# A minibinder against Sulfolobaceae endonuclease III

An arginine near the C-terminus of endonuclease III, a DNA repair enzyme from Sulfolobaceae, marked one end of the site addressed by this 90-residue minibinder. Structures and binding effects here are plausible estimates from computation, and none was measured.

Target sequence: MTSYVLLIECKTDVIVRTKCREFFIRKGFYAYVGSCGRSCSKRISRHLNRSKNKYHWHIDYLTTVCEPIAVFVMKCVKEKELASLLSENNAYVEKFGSSDDRNVKSHLFIVSDLQKLCSTICDKSRE

Starting binder: MKKIKIKVKDLDKKEYIGEAEITDKRIKIFIPIDNGYIEFLIPIERYKELISIFGYSIHPIDEDDIGISKKKNIYFEKEILEILKEVKKN

Predicted starting complex, target first:
């Protein structure tokens, strides 16, 4: 299974309104954890396309108003393993990504130290 | 679209061979790593700021050399800016 971390910059405070929830997103950098399914390139291209016909995930709404700037793709690392790793050092946006996983409270993390984020991900890739 | 081969050194001094591709207003940087890859999609005017924050050292590679790219002290941001001037003339 291949998973990813999508790095997103919000240049202003925004409110992300989905069908069921409203997320208050402050200006800053965010890391979204997801999985590629069958195609990393299709999934990532969808996230990088800020103009969408239909909205399937919470991240679809966020990338419309905030800018994706990087993606880190990790082979042989599960989505919830990446989410747990990021939760150790980063605050999170509660319930973002419809997280019903008992071990993961969110798929969207607030990133204050981009260099540490990169180090954490690259160290994990070496295991 | 213009693609440039690059050499990348991370914070642990590990080196990778990657690619940079110039699009309309962004630089796409592709870096294969152990068990994955990194792809940056960075606004051109913010390249220096964002790459510096990540702590990566990125340099263009001269493909004419056998085995190992010949390095000149050519700053990557200067080369990218020159390419962008050519692209924007269209």
């Amino acid at each position: 299974m291949t998973s990813y971390v999508l790095l997103i910059e919000c240049k202003t405070d925004v409110i992300v309104r989905t069908k069921c929830r409203e997320f208050f997103i402050r200006k800053g950098f965010y890391a979204y954890v997801g999985s590629c399914g069958r195609s990393c390139s299709k999934r990532i291209s969808r996230h990088l396309n800020r103009s969408k016909n239909k909205y399937h995930w919470h991240i679809d709404y966020l990338t419309t108003v905030c800018e994706p700037i990087a993606v880190f793709v990790m082979k042989c690392v599960k989505e919830k393993e990446l989410a747990s790793l990021l939760s150790e050092n980063n605050a999170y946006v509660e319930k973002f990504g419809s997280s019903d996983d008992r071990n993961v409270k969110s798929h969207l993390f607030i990133v204050s130290d981009l260099q540490k984020l990169c180090s954490t991900i690259c160290d994990k890739s070496r295991e | 679209m213009k693609k440039i081969k690059i050499k990348v050194k991370d914070l642990d001094k590990k080196e990778y061979i990657g690619e940079a591709e110039i699009t309309d207003k962004r630089i796409k940087i592709f870096i294969p790593i152990d068990n994955g890859y990194i792809e940056f999609l960075i606004p051109i005017e913010r390249y220096k700021e964002l790459i510096s924050i990540f702590g990566y050292s990125i340099h263009p590679i001269d493909e004419d050399d056998i085995g190992i790219s010949k390095k000149k002290n050519i700053y990557f941001e200067k080369e990218i800016l020159e390419i962008l001037k050519e692209v924007k003339k269209n």

Binder residues 37–41 initially paired as a strand with target I69, V71 and V73. Binder I53 and F54 rested against target L114, while binder D10 formed a salt bridge with the arginine, target R126. Each variant was built on and compared with the template, the best design up to that point. Residues below belong to the binder unless labelled as the target's.

## N35E/F54V/Y56W

This variant came out far behind the starting design in the prediction. E35 kept the backbone pairing with target K75 but lost asparagine's hydrogen bond to the backbone of target S125. In the binder's helix, V54 no longer reached target L7, and W56 only grazed target C122. D10 also lost its salt bridge. The blame could not be assigned to one replacement.

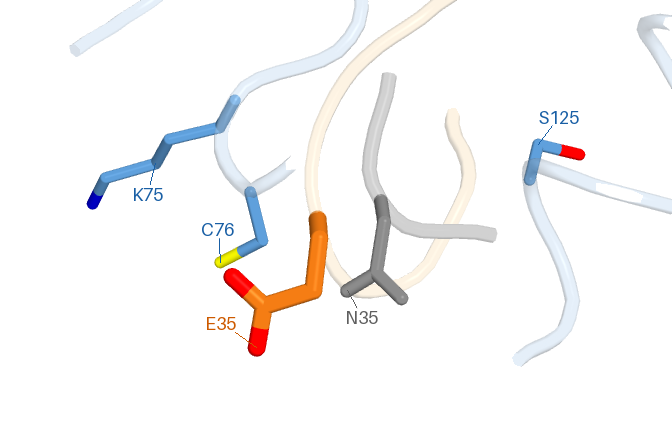
N35E beside target K75, C76 and S125, with the old side chain gray, the new one orange and target residues blue. Throughout, dashed lines are the polar contacts of just the one model drawn; only those that persist from model to model count as bonds in the text.

## F54L

Predicted binding was improved by F54L, which became the template. Phenylalanine had contacted target L7, L114 and C118, whereas leucine retained only L114. Leucine may fit this nonpolar patch more comfortably than a rigid ring, but the contacts alone did not explain the gain.

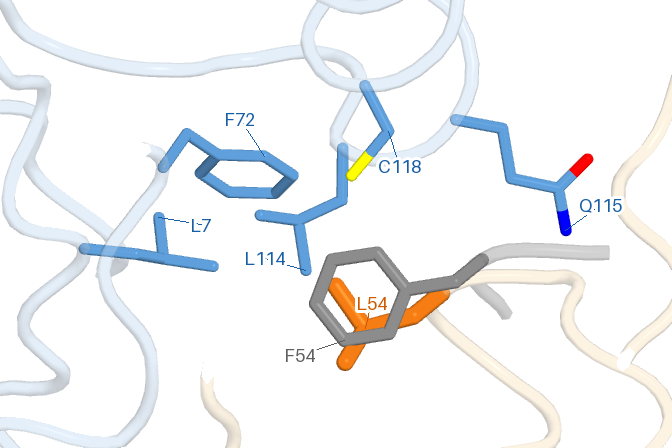
F54L among target L7, F72, L114, Q115 and C118.

## Y56M

Y56M was a much poorer predicted binder. The tyrosine, on a binder strand, had lain against target C118, and methionine made no lasting contact. A flexible chain probably could not supply the ring's broad packing surface.

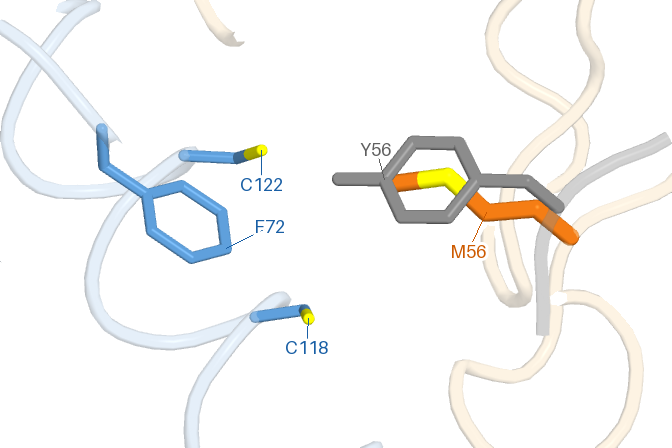
Y56M near target F72, C118 and C122.

## N35I/R46Y/G55N

These three loop replacements fell far behind in the prediction. The binder could not be placed reliably, so the new contacts were unknown. In the template, N35 had hydrogen-bonded to the backbone of target K75, R46 had paired with target E9, and G55 had brushed target Q115. Isoleucine lacks asparagine's polar side chain, one possible cause among several.

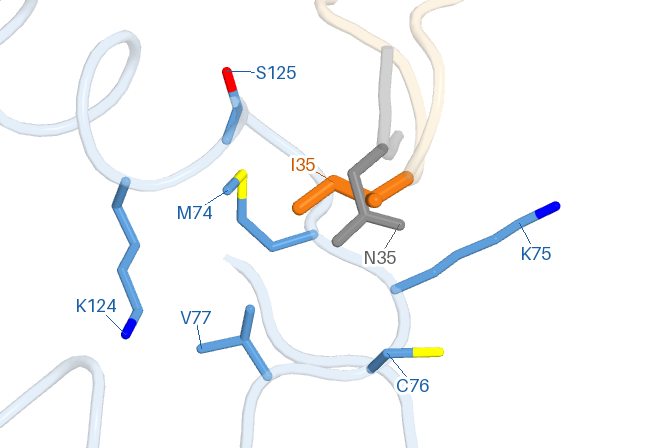
N35I near target M74, K75, C76, V77, K124 and S125.

## D10Q/R46Y/I53S

Predicted binding was sharply reduced with D10Q/R46Y/I53S. Q10 lay against target C122 instead of pairing with R126, and Y46 exchanged a salt bridge for hydrogen bonds to target E9 and K11. S53 hydrogen-bonded to the backbone of target Q115 but stopped packing against L114. Losing charge pairs and nonpolar contact together may have outweighed the new bonds.

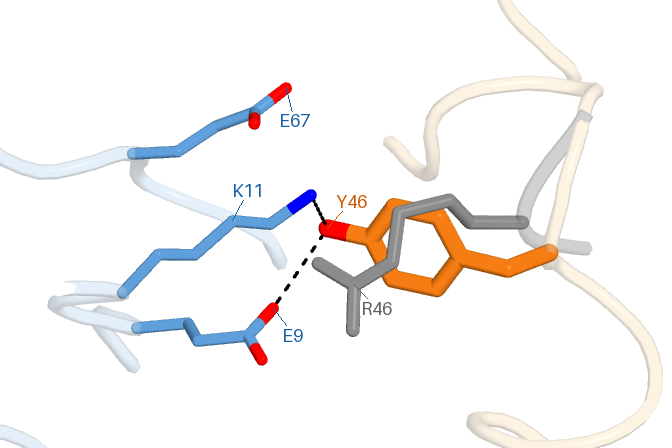
R46Y beside target E9, K11 and E67.

## I33N

I33N came out far behind the template in the prediction. Both side chains only skimmed target S125, yet farther away L54 lost target L114 and Y56 lost target C118. This suggested that a nonpolar residue at this strand position supports the binder's shape or seating.

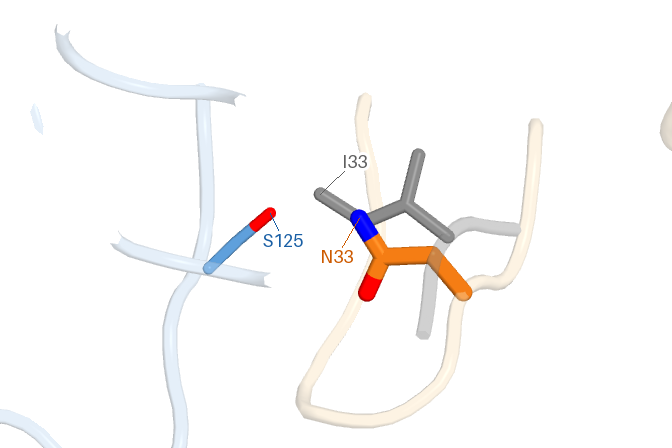
I33N next to target S125.

## R46Q

With R46Q, predicted binding was essentially unchanged, and the template stayed. Arginine had paired with target E9 while sitting near the like charge of target K11. Neutral glutamine hydrogen-bonded to both, plausibly giving up an attraction and a repulsion of similar size.

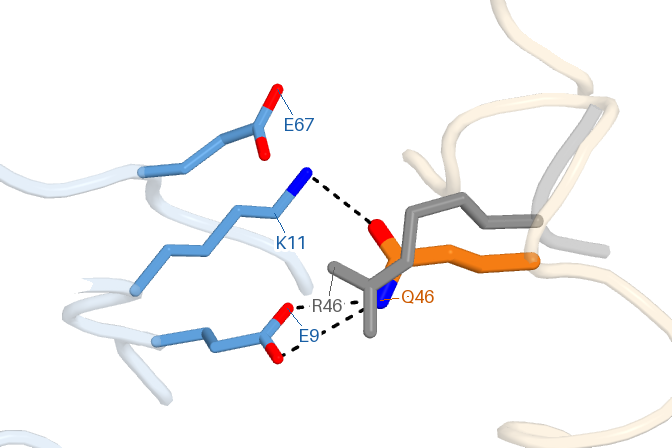
R46Q beside target E9, K11 and E67.

## K14Y/D24K/I53K

This combination was a better predicted binder and became the template, with L54 retained. Y14 packed against target R126 as lysine had, but without a competing positive charge. K53 still lay against target L114, presumably through its hydrocarbon stem, and hydrogen-bonded to the backbone of Q115. Loop position 24 had no stable target contact before or after.

Elsewhere, D10 and D34 gained packing against target R126, and K72 against target C118, while D12 lost its salt bridge to that arginine. Relief of repulsion was a plausible contributor, though no replacement was tested alone.

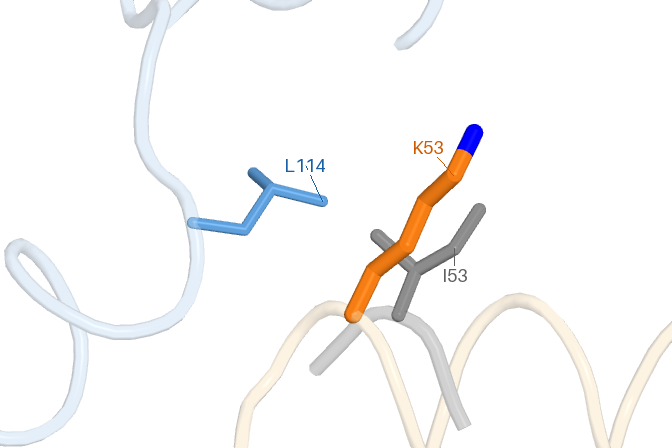
I53K against target L114.

## I33L

I33L finished about level in the prediction and was not kept. Leucine packed against target S125 as isoleucine did in this template, and N35 gained a backbone hydrogen bond there. Either branched nonpolar side chain apparently served.

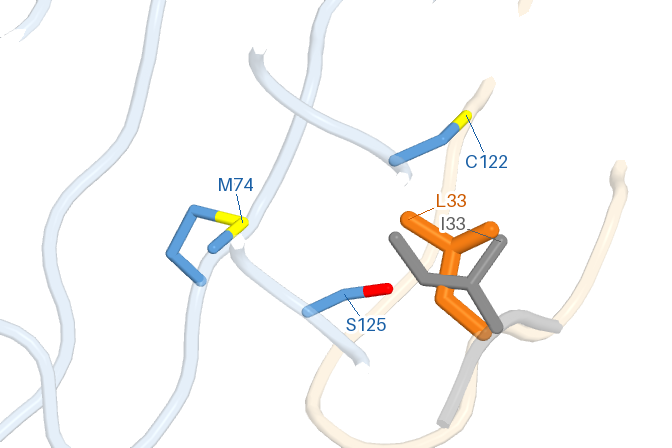
I33L near target M74, C122 and S125.

## Y37I

Y37I left predicted binding about the same, so tyrosine stayed. Isoleucine preserved both backbone pairing and side-chain packing with target V73. It suits strands well, and the aromatic ring seemed dispensable here.

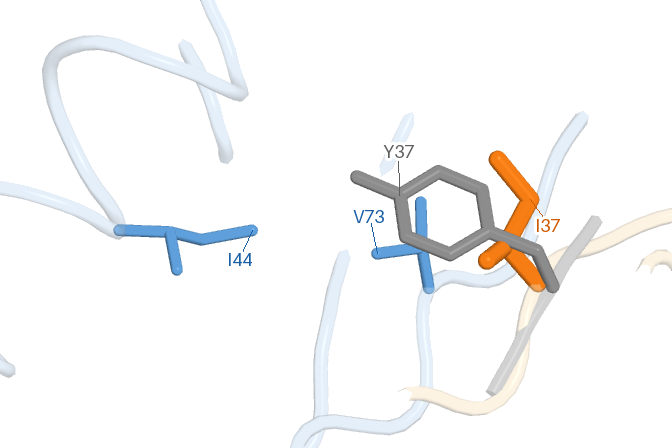
Y37I near target I44 and V73.

## I38M/R46L/G55Q

The prediction put this variant far behind. M38, in the pairing strand, kept contact with target F72 and also reached C122, while Q55 packed against target Q115. However, L46 could form no salt bridge and hardly met target E9 or K11. D10 and Y16 also lost their polar bonds to target R126, losses that the added packing apparently did not offset.

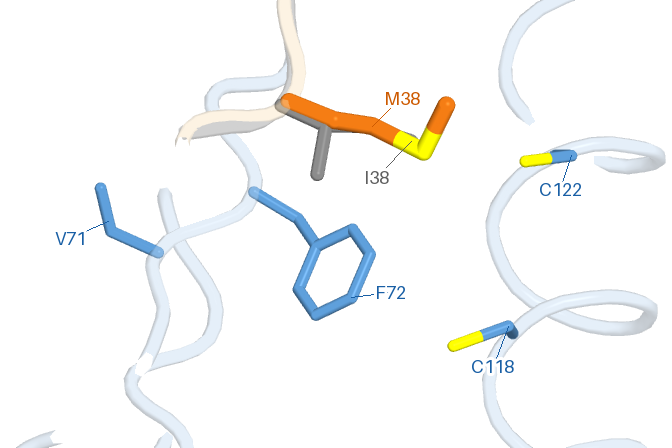
I38M among target V71, F72, C118 and C122.

## N35S/K53V/L54M

Predicted binding was reduced with N35S/K53V/L54M. S35 kept the backbone pairing with target K75, but its other hydrogen bond shifted from K75 to the backbone of target S125. V53 preserved lysine's contacts, and M54 reached target L7 and C118 as well as L114. Meanwhile Y56 lost target C118 and Y16 lost target R126, so the wider reach at 54 came with losses elsewhere.

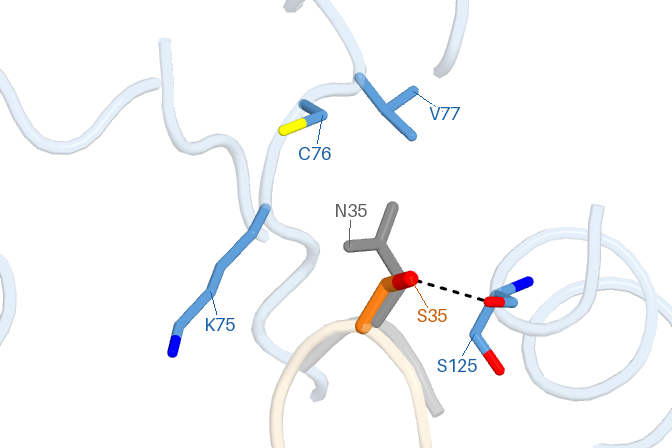
N35S near target K75, C76, V77 and S125.

## I33A

I33A was a poorer predicted binder. Alanine scarcely reached target S125, Y16 and D34 lost target R126, and K72 lost target C118. Together with the asparagine and leucine variants, this suggested that position 33 needs bulk as well as nonpolar character.

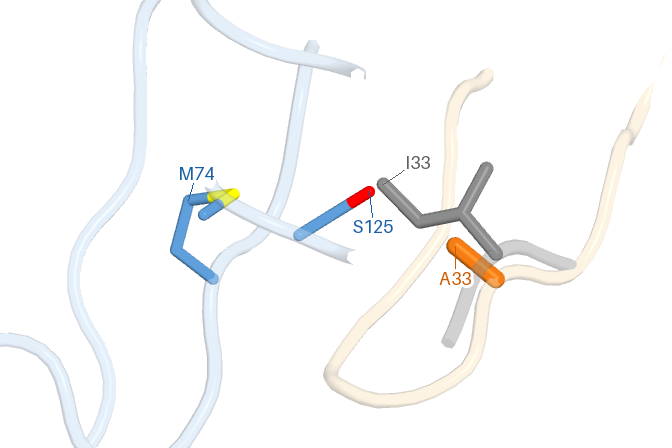
I33A near target M74 and S125.

## D34S/Y37Q/L54S

This set came out behind in the prediction. Residue 34 stayed against target R126 and gained a backbone hydrogen bond to S125, while Q37 kept both interactions with target V73. The small, polar S54 made only glancing contact with target L114, Q115 and C118, and L41 lost target L48. Weaker nonpolar packing was a possible cause.

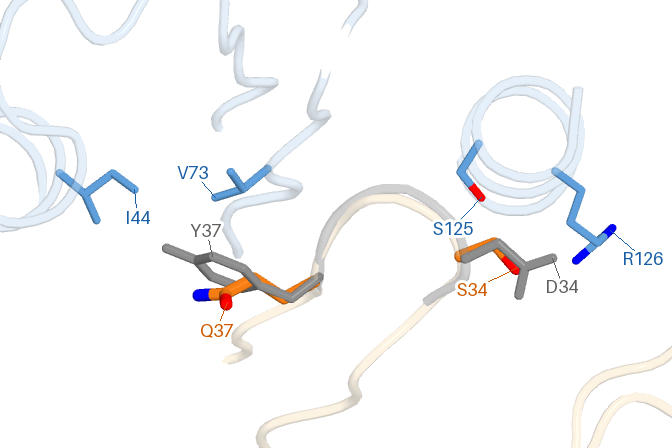
Y37Q and D34S with target I44, V73, S125 and R126.

## Y14Q/Y37G/K72Q

A large drop in predicted binding followed Y14Q/Y37G/K72Q. Q14 hardly reached target R126, and Q72 gave up lysine's packing against target C118 and C122. G37 still paired with the backbone of target V73 but had no side chain to cover it. All three removed packing, and glycine may also have loosened the strand.

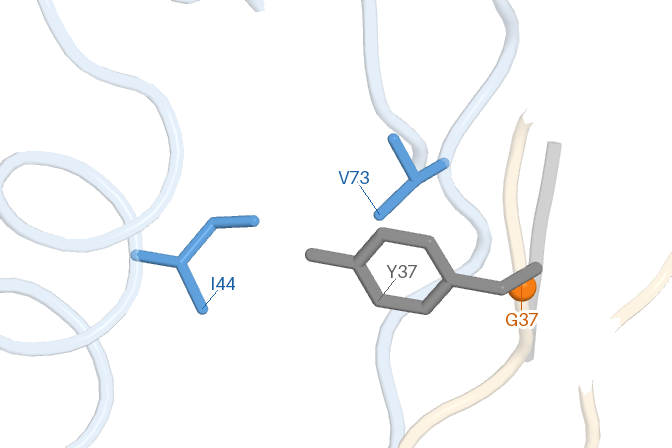
Y37G near target I44 and V73.

## N35D/E39D/P43M

N35D/E39D/P43M was a far poorer predicted binder. No dependable binding arrangement emerged, leaving the cause uncertain. Previously N35 and E39 had paired with the backbones of target K75 and V71, and P43 had grazed target E67. Aspartate lacks asparagine's side-chain hydrogen-bond donor and is less favorable in strands than glutamate, and either could have mattered.

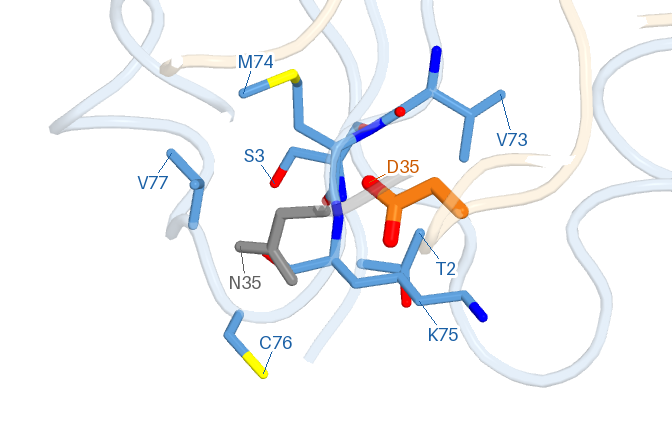
N35D, laid onto the template's pose, near target T2, S3, V73, M74, K75, C76 and V77.

## D10S

D10S came out behind in the prediction. Aspartate had both packed and formed a salt bridge with target R126, whereas serine held no consistent contact. D12 took up a salt bridge to the arginine but also sat near the like charge of target D123, apparently an inadequate substitute.

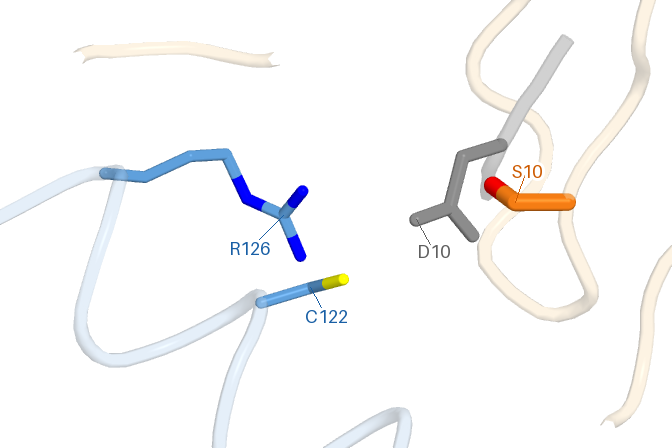
D10S near target C122 and R126.

## The final design

The best design carried K14Y/D24K/I53K/F54L. It came out far ahead of the start in the prediction, with a confidently modelled interface.

Final binder: MKKIKIKVKDLDKYEYIGEAEITKKRIKIFIPIDNGYIEFLIPIERYKELISKLGYSIHPIDEDDIGISKKKNIYFEKEILEILKEVKKN

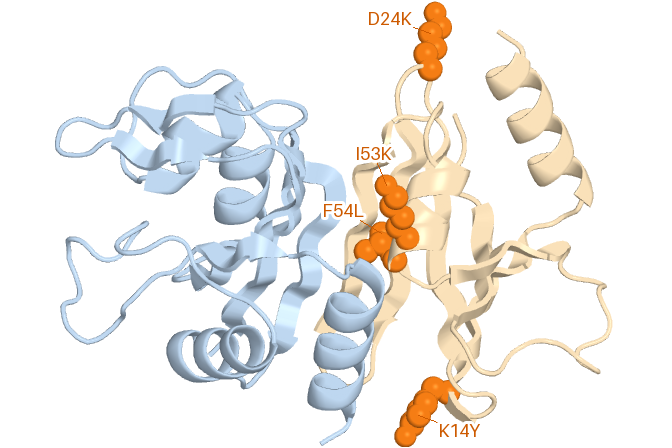
The final complex, with the target pale blue, the binder pale orange and side chains that differ from the start as orange spheres.

## What the target wants

The predictions favored a binder strand paired through residues 37, 39 and 41 with target V73, V71 and I69, with nonpolar I38, F40 and L41 covering target F72, A70 and L48. Tyrosine or isoleucine served at 37. N35 extended the pairing to target K75. Every variant replacing it fell behind, though always with other replacements present.

Along the target's C-terminal helix, the predictions favored leucine over phenylalanine at 54 against L114, tyrosine at 56 against C118, and isoleucine or leucine at 33 beside S125. Target R126 was best served by aspartate at 10, accompanied by Y14 and Y16. The support for Y14, K53 and K72 came only from combined replacements. At 46, arginine or glutamine suited target E9 and K11.

The clearest things to avoid, by these predictions, were a small or polar residue at 33, methionine at 56 and loss of the acid at 10. Additional contacts alone did not reliably improve predicted binding.